# Shaping a minibinder against a lactoylglutathione lyase family enzyme

The binder covers a patch of strands and loops where two tryptophans, an isoleucine and a phenylalanine lie among polar and charged side chains. This surface belongs to a catechol 2,3-dioxygenase-like lactoylglutathione lyase family enzyme from Bacillaceae.

Target sequence: MSHRQIHSSLKVLLVSNLEKSKHYYREVLGCEVTEWWVIRDGFTGLAIKLLQADSPEDVSPNRCARGYNQTAPDVYCYVENWTALDELHAEFKEKGAKIVIEPWIDKEAGPWKEFAIVDPDNYCIAFGGTNENQQI

Starting binder, 92 residues: SKYSGMSKEEIAKELKKLKSQLKKAKSKEEQDRLKQQILEALQALIKANPTDEELVAAAMIMEYFATKGVKDVTKEDVVILLKLLIEELESN

Backbone model:
Amino acid sequence: MSHRQIHSSLKVLLVSNLEKSKHYYREVLGCEVTEWWVIRDGFTGLAIKLLQADSPEDVSPNRCARGYNQTAPDVYCYVENWTALDELHAEFKEKGAKIVIEPWIDKEAGPWKEFAIVDPDNYCIAFGGTNENQQI
Amino acid sequence: SKYSGMSKEEIAKELKKLKSQLKKAKSKEEQDRLKQQILEALQALIKANPTDEELVAAAMIMEYFATKGVKDVTKEDVVILLKLLIEELESN
């Protein structure tokens, strides 16, 4: 019987200006902000450790993923359903987030909806989920 | 510690009390004492059959204490982090 040894992981991002990033995550992305973490929807939701980069070249968002030539996800968030996804998108748009992928639906592999934003250093945060609304 | 053997529910009540006390504490000595008690309660929580979400939350707060030092974590950040953990403890 296997024992769970690793319970979670989180991203650690090196940012060019820590106070600017904290402001963005607090005001635009609706995070609680502490010395180390920006957190939305609990420690297992969107939780990112932000550290001040020692030099500009240490700030290195992904350049390409899955054949996309624009913005690659550095963080991928799974959302509860399409209603939650659309509400997040509307909130981020209202608060001035830079949306780099508008909501779209991949119908060929099974319905999946997703959008993506970037933070001040162009770290890409994607949000995706299924259309299933399960009531439990 | 005095939290050893407490149920998760009892530890959650203690964490709420400690958060409130820390928020009101003015002296550094009182704050440091409360921070130490909070760390001890978190150590007990991880042994009290937490959910994965509760375990992760407690572990991240304990990392902050361990790396920064109990006396050097800020009361403001500890209060925020405890609020978030308590919300997790109260959700189903």
């Amino acid at each position: 019987m296997s024992h769970r040894q690793i319970h979670s992981s989180l991203k650690v991002l090196l940012v060019s200006n820590l106070e600017k990033s904290k402001h963005y995550y607090r005001e635009v992305l609706g995070c609680e902000v502490t010395e180390w973490w920006v957190i939305r929807d609990g420690f297992t939701g969107l939780a990112i450790k932000l550290l001040q980069a020692d030099s500009p070249e240490d700030v290195s968002p992904n350049r390409c993923a899955r054949g996309y030539n624009q913005t690659a996800p550095d963080v991928y968030c799974y959302v509860e359903n399409w209603t939650a996804l659309d509400e997040l998108h509307a909130e981020f748009k209202e608060k001035g987030a830079k949306i780099v992928i508008e909501p779209w639906i991949d119908k060929e592999a099974g319905p999946w909806k997703e959008f993506a934003i970037v933070d001040p250093d162009n770290y890409c945060i994607a949000f995706g989920g299924t259309n299933e609304n399960q009531q439990i | 510690s005095k939290y050893s053997g407490m149920s998760k529910e009892e530890i959650a009540k203690e964490l709420k009390k400690l958060k409130s006390q820390l928020k009101k504490a003015k002296s550094k000595e009182e704050q440091d004492r409360l921070k130490q008690q909070i760390l001890e309660a978190l150590q007990a929580l991880i042994k009290a059959n937490p959910t994965d979400e509760e375990l992760v939350a407690a572990a991240m707060i304990m990392e902050y204490f361990a790396t920064k030092g109990v006396k050097d974590v800020t009361k403001e950040d500890v209060v925020i982090l405890l609020k978030l953990l308590i919300e997790e403890l109260e959700s189903n």

Binder helix 3 runs past the target's His7, Phe43, Trp37 and Trp36, while helix 4 covers its Glu32, Thr34 and Ile39. All structures and outcomes here are computed predictions, untested by experiment. Each step changes binder residues in the working design, the best so far, and is judged against it.

## Step 1: Alanine in place of Val56, glycine in place of Ala57

The modelled interface improves, and both changes stay. These helix 3 positions previously pressed against target His7, Ser8, Phe43 and Thr44; now they only graze the last three. Smaller residues may let the helix settle better, as binder Glu53 gains a hydrogen bond to target Thr44.

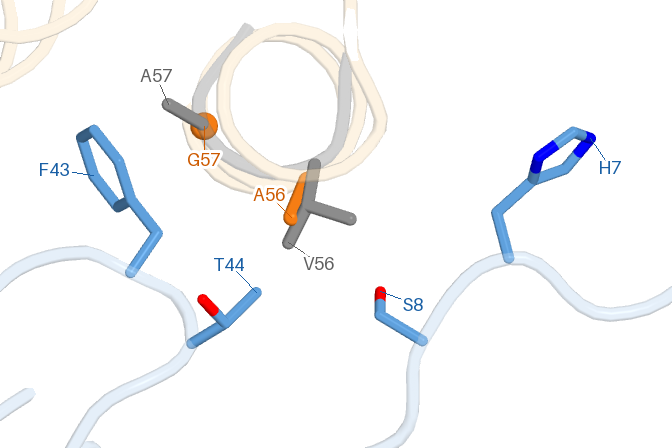
Ala56 and Gly57 near target His7, Ser8, Phe43 and Thr44, with old side chains gray, new ones orange and target residues blue. These views use one predicted model apiece and draw its polar contacts as dashes; the description keeps to bonds found in a majority of the models.

## Step 2: Leucine in place of Ala56, phenylalanine in place of Gly57 and Tyr64

This variant badly underperforms in silico. It cannot be placed reliably, but plausibly crowds target Phe43, and phenylalanine lacks the hydroxyl that Tyr64 offers target Glu35.

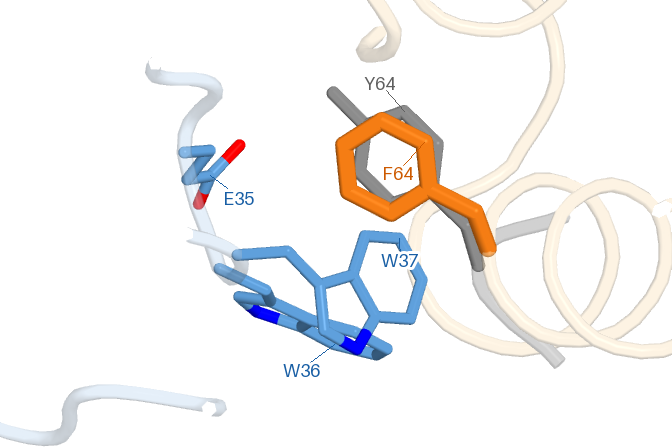
Phenylalanine in place of Tyr64, near target Glu35, Trp36 and Trp37.

## Step 3: Valine in place of Ile80, phenylalanine in place of Leu85

The pair is predicted to be neutral and is dropped. These helix 4 positions still meet target Thr34 and Phe43 respectively, suggesting some latitude in hydrophobic size.

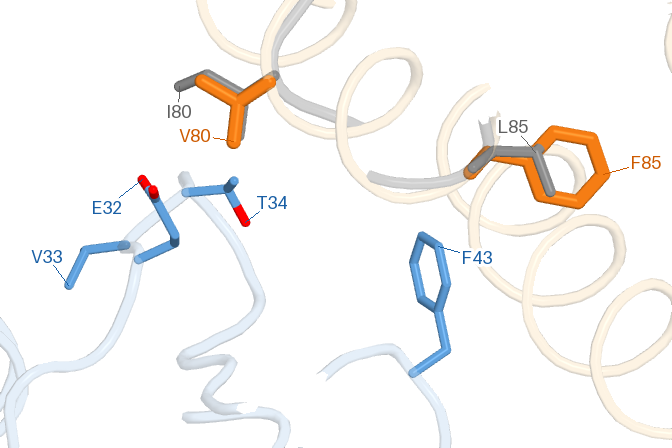
Val80 and Phe85 with target Thr34 and Phe43.

## Step 4: Alanine in place of Ser20, lysine in place of Glu76, threonine in place of Val79

Expected affinity is essentially unchanged, and the working design stands. These positions in helices 1 and 4 make no lasting target contact before or after.

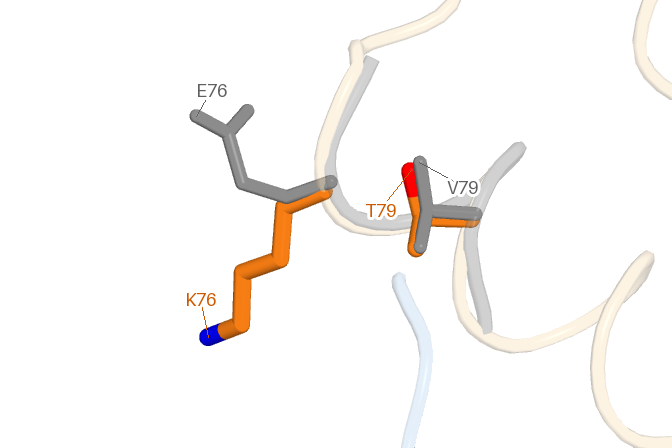
Lys76 and Thr79, with no target residue close enough to show.

## Step 5: Leucine in place of Thr67, histidine in place of Lys83

Binding is about as likely, by the model, and neither change stays. Leucine rests against target Trp36 as threonine did. Histidine gives up a salt bridge to target Glu32, which may therefore be dispensable.

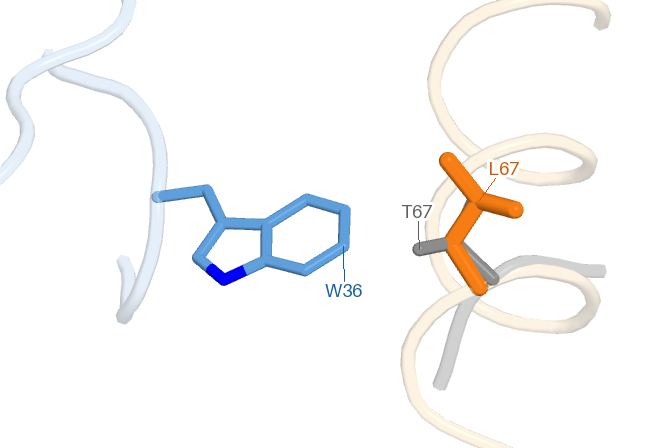
Leucine in place of Thr67, beside target Trp36.

## Step 6: Glutamate in place of Lys23, aspartate in place of Glu53, methionine in place of Leu55

Together these are expected to enhance affinity, and all carry forward. On helix 3, the shorter Asp53 retains the hydrogen bond to target Thr44, and flexible Met55 takes over leucine's contact with target His7. Position 23, in helix 1, stays off the interface. The contacts leave the gain unexplained.

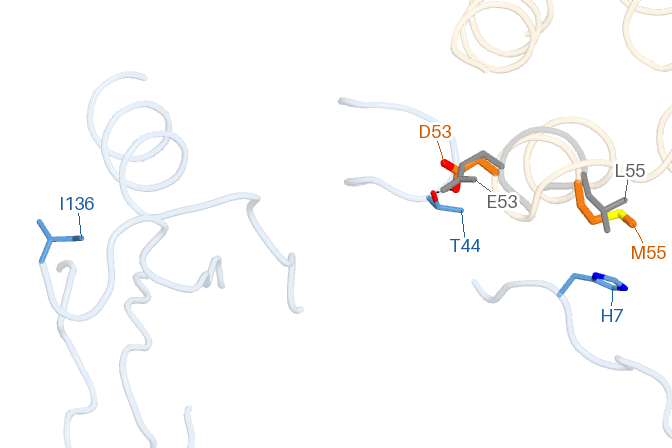
Asp53 and Met55 with target His7 and Thr44.

## Step 7: Serine in place of Ala56, alanine in place of Gly57

The modelled interface deteriorates sharply, so both are discarded. Light touches become a serine hydrogen bond to target Ser8 and firmer alanine contact with target Phe43, but binder Asp53 loses its bond to target Thr44. Even small additions here may disturb how the helix sits.

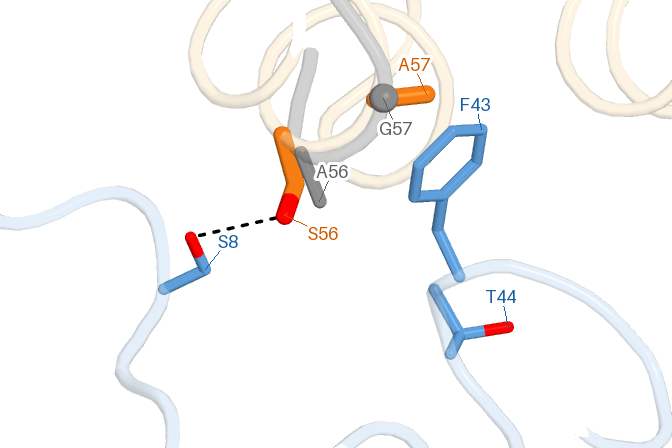
Ser56 and Ala57 with target Ser8, Phe43 and Thr44.

## Step 8: Glutamate in place of Gln36, lysine in place of Thr74, alanine in place of Glu88

This variant outperforms the working design in silico and replaces it. Ala88 on helix 4 gives up glancing contacts with target Gly42 and Phe43, loop residue Lys74 now brushes target Glu35, and binder position 36 remains uninvolved. The benefit may be indirect: binder Asp53 gains hydrogen bonds to the backbone of target Phe43 and Thr44.

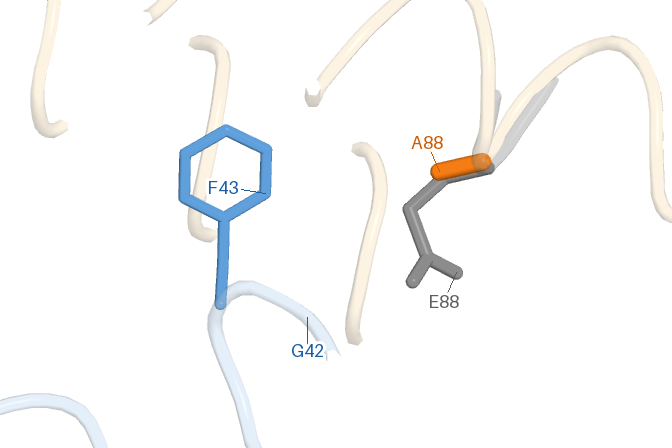
Alanine in place of Glu88, near target Gly42 and Phe43.

## Step 9: Leucine in place of both Asp53 and Tyr64

The pair is predicted to be strongly deleterious and is dropped. No dependable binding arrangement emerges. Leucine's side chain cannot reproduce the hydrogen bonds to target Phe43, Thr44 or Glu35, so helix 3 may lose its anchors.

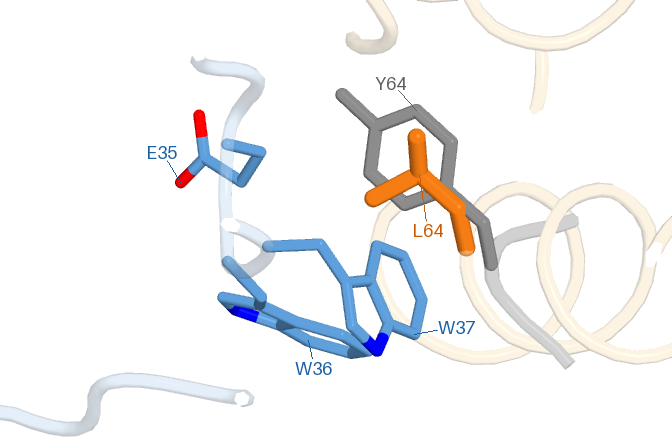
Leucine in place of Tyr64, near target Glu35, Trp36 and Trp37.

## Step 10: Alanine in place of Lys24, methionine in place of Ile61, tyrosine in place of Glu63

The result is more likely to bind, by the model, and all three stay. Glu63 touched target Trp36 and formed a salt bridge with target Lys49. Tyrosine hydrogen-bonds to that lysine and reaches both target tryptophans, Trp36 and Trp37. Positions 24 and 61 make no lasting contact, so aromatic packing is a plausible cause, though not isolated.

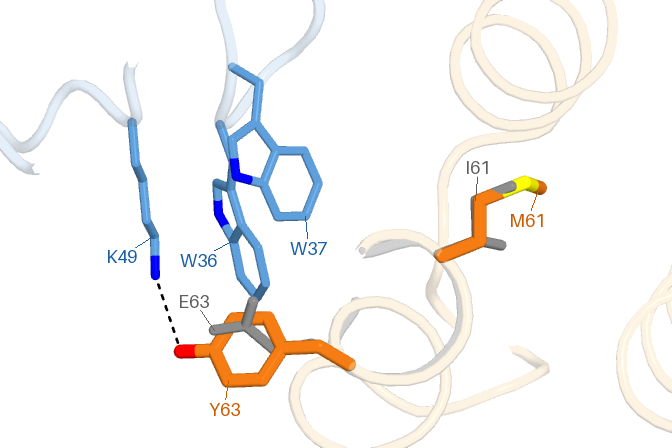
Tyr63 and Met61 with target Trp36, Trp37 and Lys49.

## Step 11: Glutamate in place of Asp53 and Tyr63, threonine in place of Val73

The set is predicted to be neutral and is not adopted. Glu53 trades its bonds to target Thr44 for packing along target Gly42 to Thr44. Glu63 regains its salt bridge but loses target Trp37, while loop position 73 stays uninvolved. The effects may cancel, or each may be small.

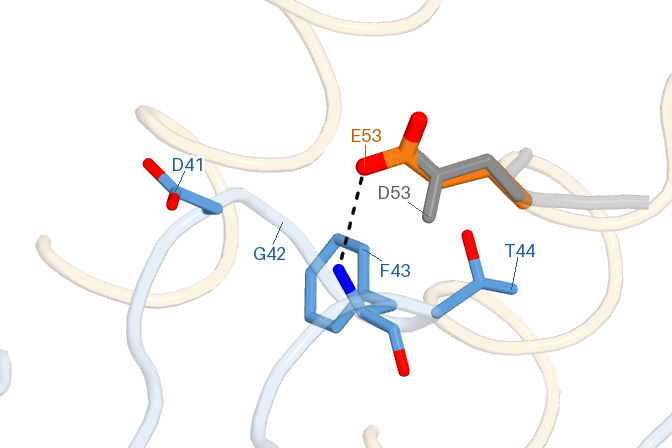
Glutamate in place of Asp53, beside target Gly42, Phe43 and Thr44.

## Step 12: Isoleucine in place of Tyr64, histidine in place of Ile80 and Lys83

Binding becomes far less likely, by the model, and the working design stands. The original residues engaged target Glu32 and Thr34 to Trp37. With no trustworthy placement for the variant, weakening of both helices' grip is only an inference.

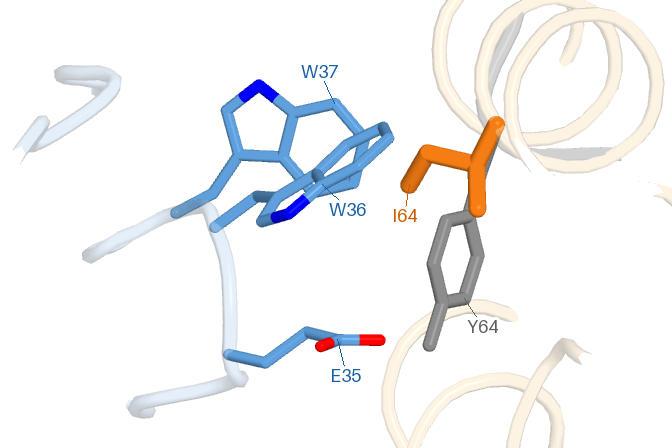
Ile64, overlaid on the earlier design's pose, with target Glu35, Trp36 and Trp37.

## Step 13: Phenylalanine in place of Met55, leucine in place of Gly57, tryptophan in place of Thr67

These are expected to reduce affinity greatly and are discarded. Phe55 still meets target His7, but Trp67 only skims target Trp36. Leu57 presses on target Phe43, which loses binder Leu84 and Leu85, suggesting that bulk on helix 3 displaces helix 4.

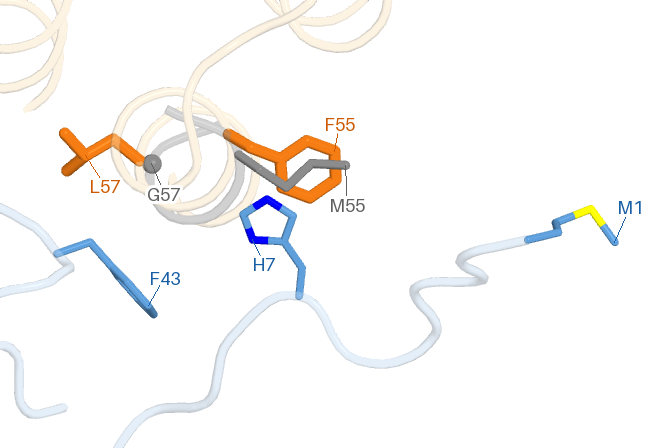
Phe55 and Leu57 with target His7 and Phe43.

## Step 14: Arginine in place of Met55, phenylalanine in place of Tyr64

The modelled interface deteriorates, and neither change stays. Arginine maintains contact with target His7. Phenylalanine keeps both target tryptophans but loses the hydrogen bond and packing with target Glu35. The missing hydroxyl may matter, as may the added charge.

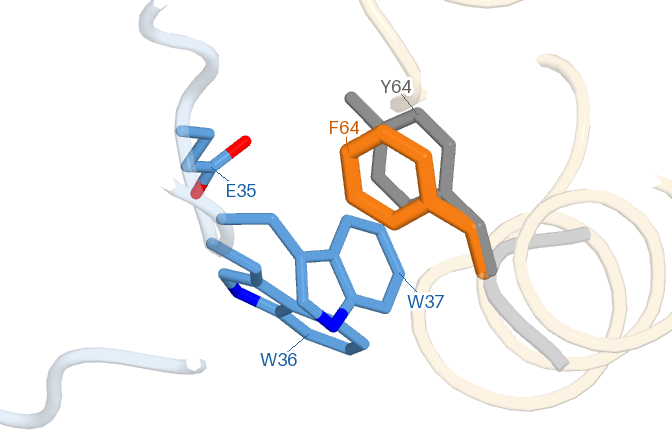
Phenylalanine in place of Tyr64, beside target Glu35, Trp36 and Trp37.

## Step 15: Valine in place of Asp52 and Leu84, arginine in place of Leu81

The variant underperforms severely in silico and is dropped. Its placement is uncertain, but valine cannot preserve Asp52's salt bridge to target Arg4. The helix 4 leucines covered target Trp37, Ile39 and Phe43, a hydrophobic patch probably ill suited to charged or shortened side chains.

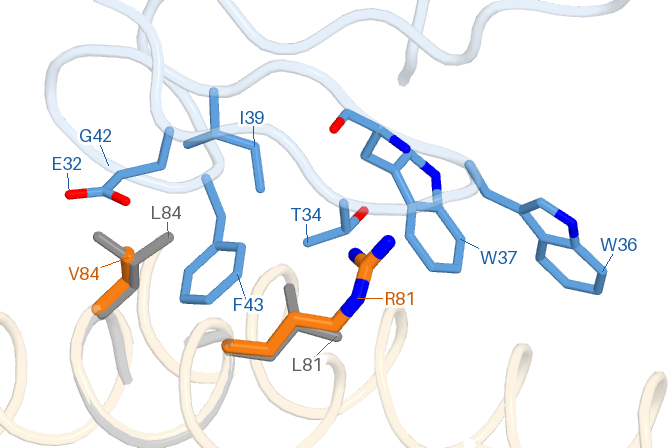
Arg81 and Val84, overlaid on the earlier design's pose, with target Thr34, Trp37, Ile39 and Phe43.

## Step 16: Phenylalanine in place of Tyr64, proline in place of Asp77, threonine in place of Lys83

This combination is predicted to be highly deleterious and is set aside. Positions 64 and 77 still touch target Glu35 but no longer hydrogen-bond to it, and position 83 loses its salt bridge to target Glu32. These losses may add up, and proline could also strain helix 4.

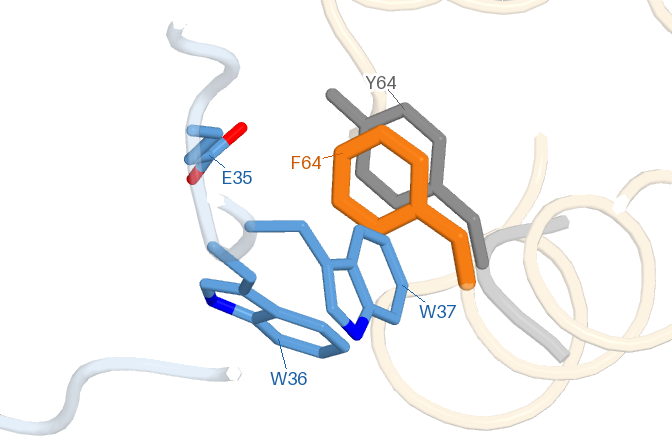
Phe64 with target Glu35, Trp36 and Trp37.

## Step 17: Aspartate in place of Lys74, serine in place of Asp77

The pair is predicted to be beneficial and is kept. Serine preserves aspartate's contact with target Thr34 and hydrogen bond to the backbone of target Glu35, without putting negative charge beside that glutamate. Reduced repulsion is a tentative explanation, since Asp74 introduces an acid that touches the same glutamate, as lysine did.

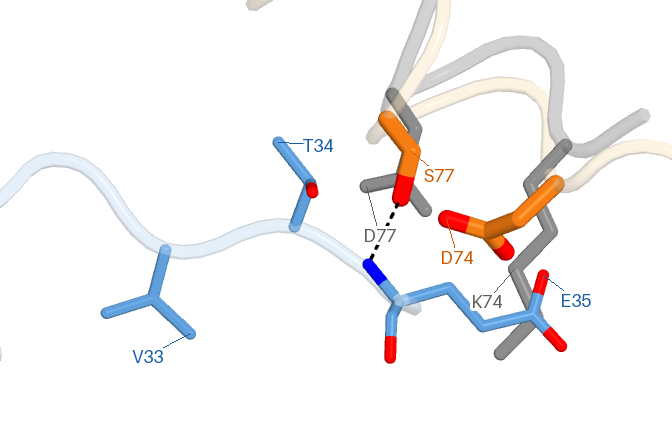
Ser77 and Asp74 with target Thr34 and Glu35.

## What this target wants from a binder

The design from step 17 is the best overall. It far outperforms the start in silico, with a confidently modelled interface.

Final sequence: SKYSGMSKEEIAKELKKLKSQLEAAKSKEEQDRLKEQILEALQALIKANPTDDEMAGAAMMMYYFATKGVKDVDKESVVILLKLLIEALESN

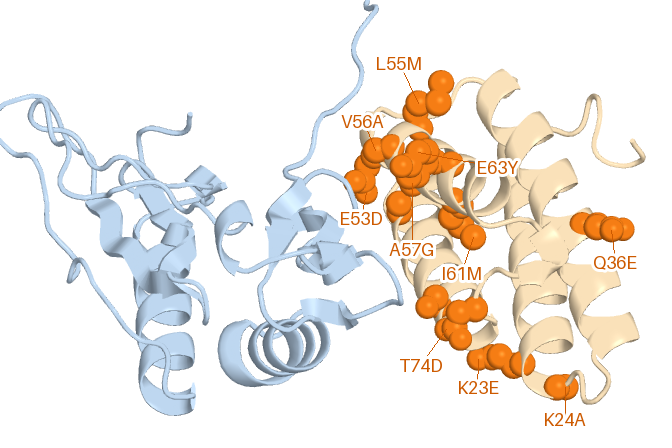
The final complex, with the target pale blue, the binder pale orange and side chains that differ from the start as orange spheres.

Because changes came in groups, individual preferences are inferred. On helix 3, the predictions favor tiny residues at 56 and 57 opposite target Phe43, an acid at 53 for the neighboring target backbone, and tyrosine at 64 to span target Glu35, Trp36 and Trp37. Tyrosine or glutamate at 63 can partner target Lys49. Asp52 pairs with target Arg4, and Met55 lies against target His7.

Hydrophobic Met60, Leu81, Leu84 and Leu85 cover target Trp37, Ile39 and Phe43, while a small, neutral hydrogen-bonding residue appears to suit position 77. The predictions argue against bulk at 56 and 57, charge or lost volume at 81 and 84, and giving up the hydrogen bonds to target Glu35.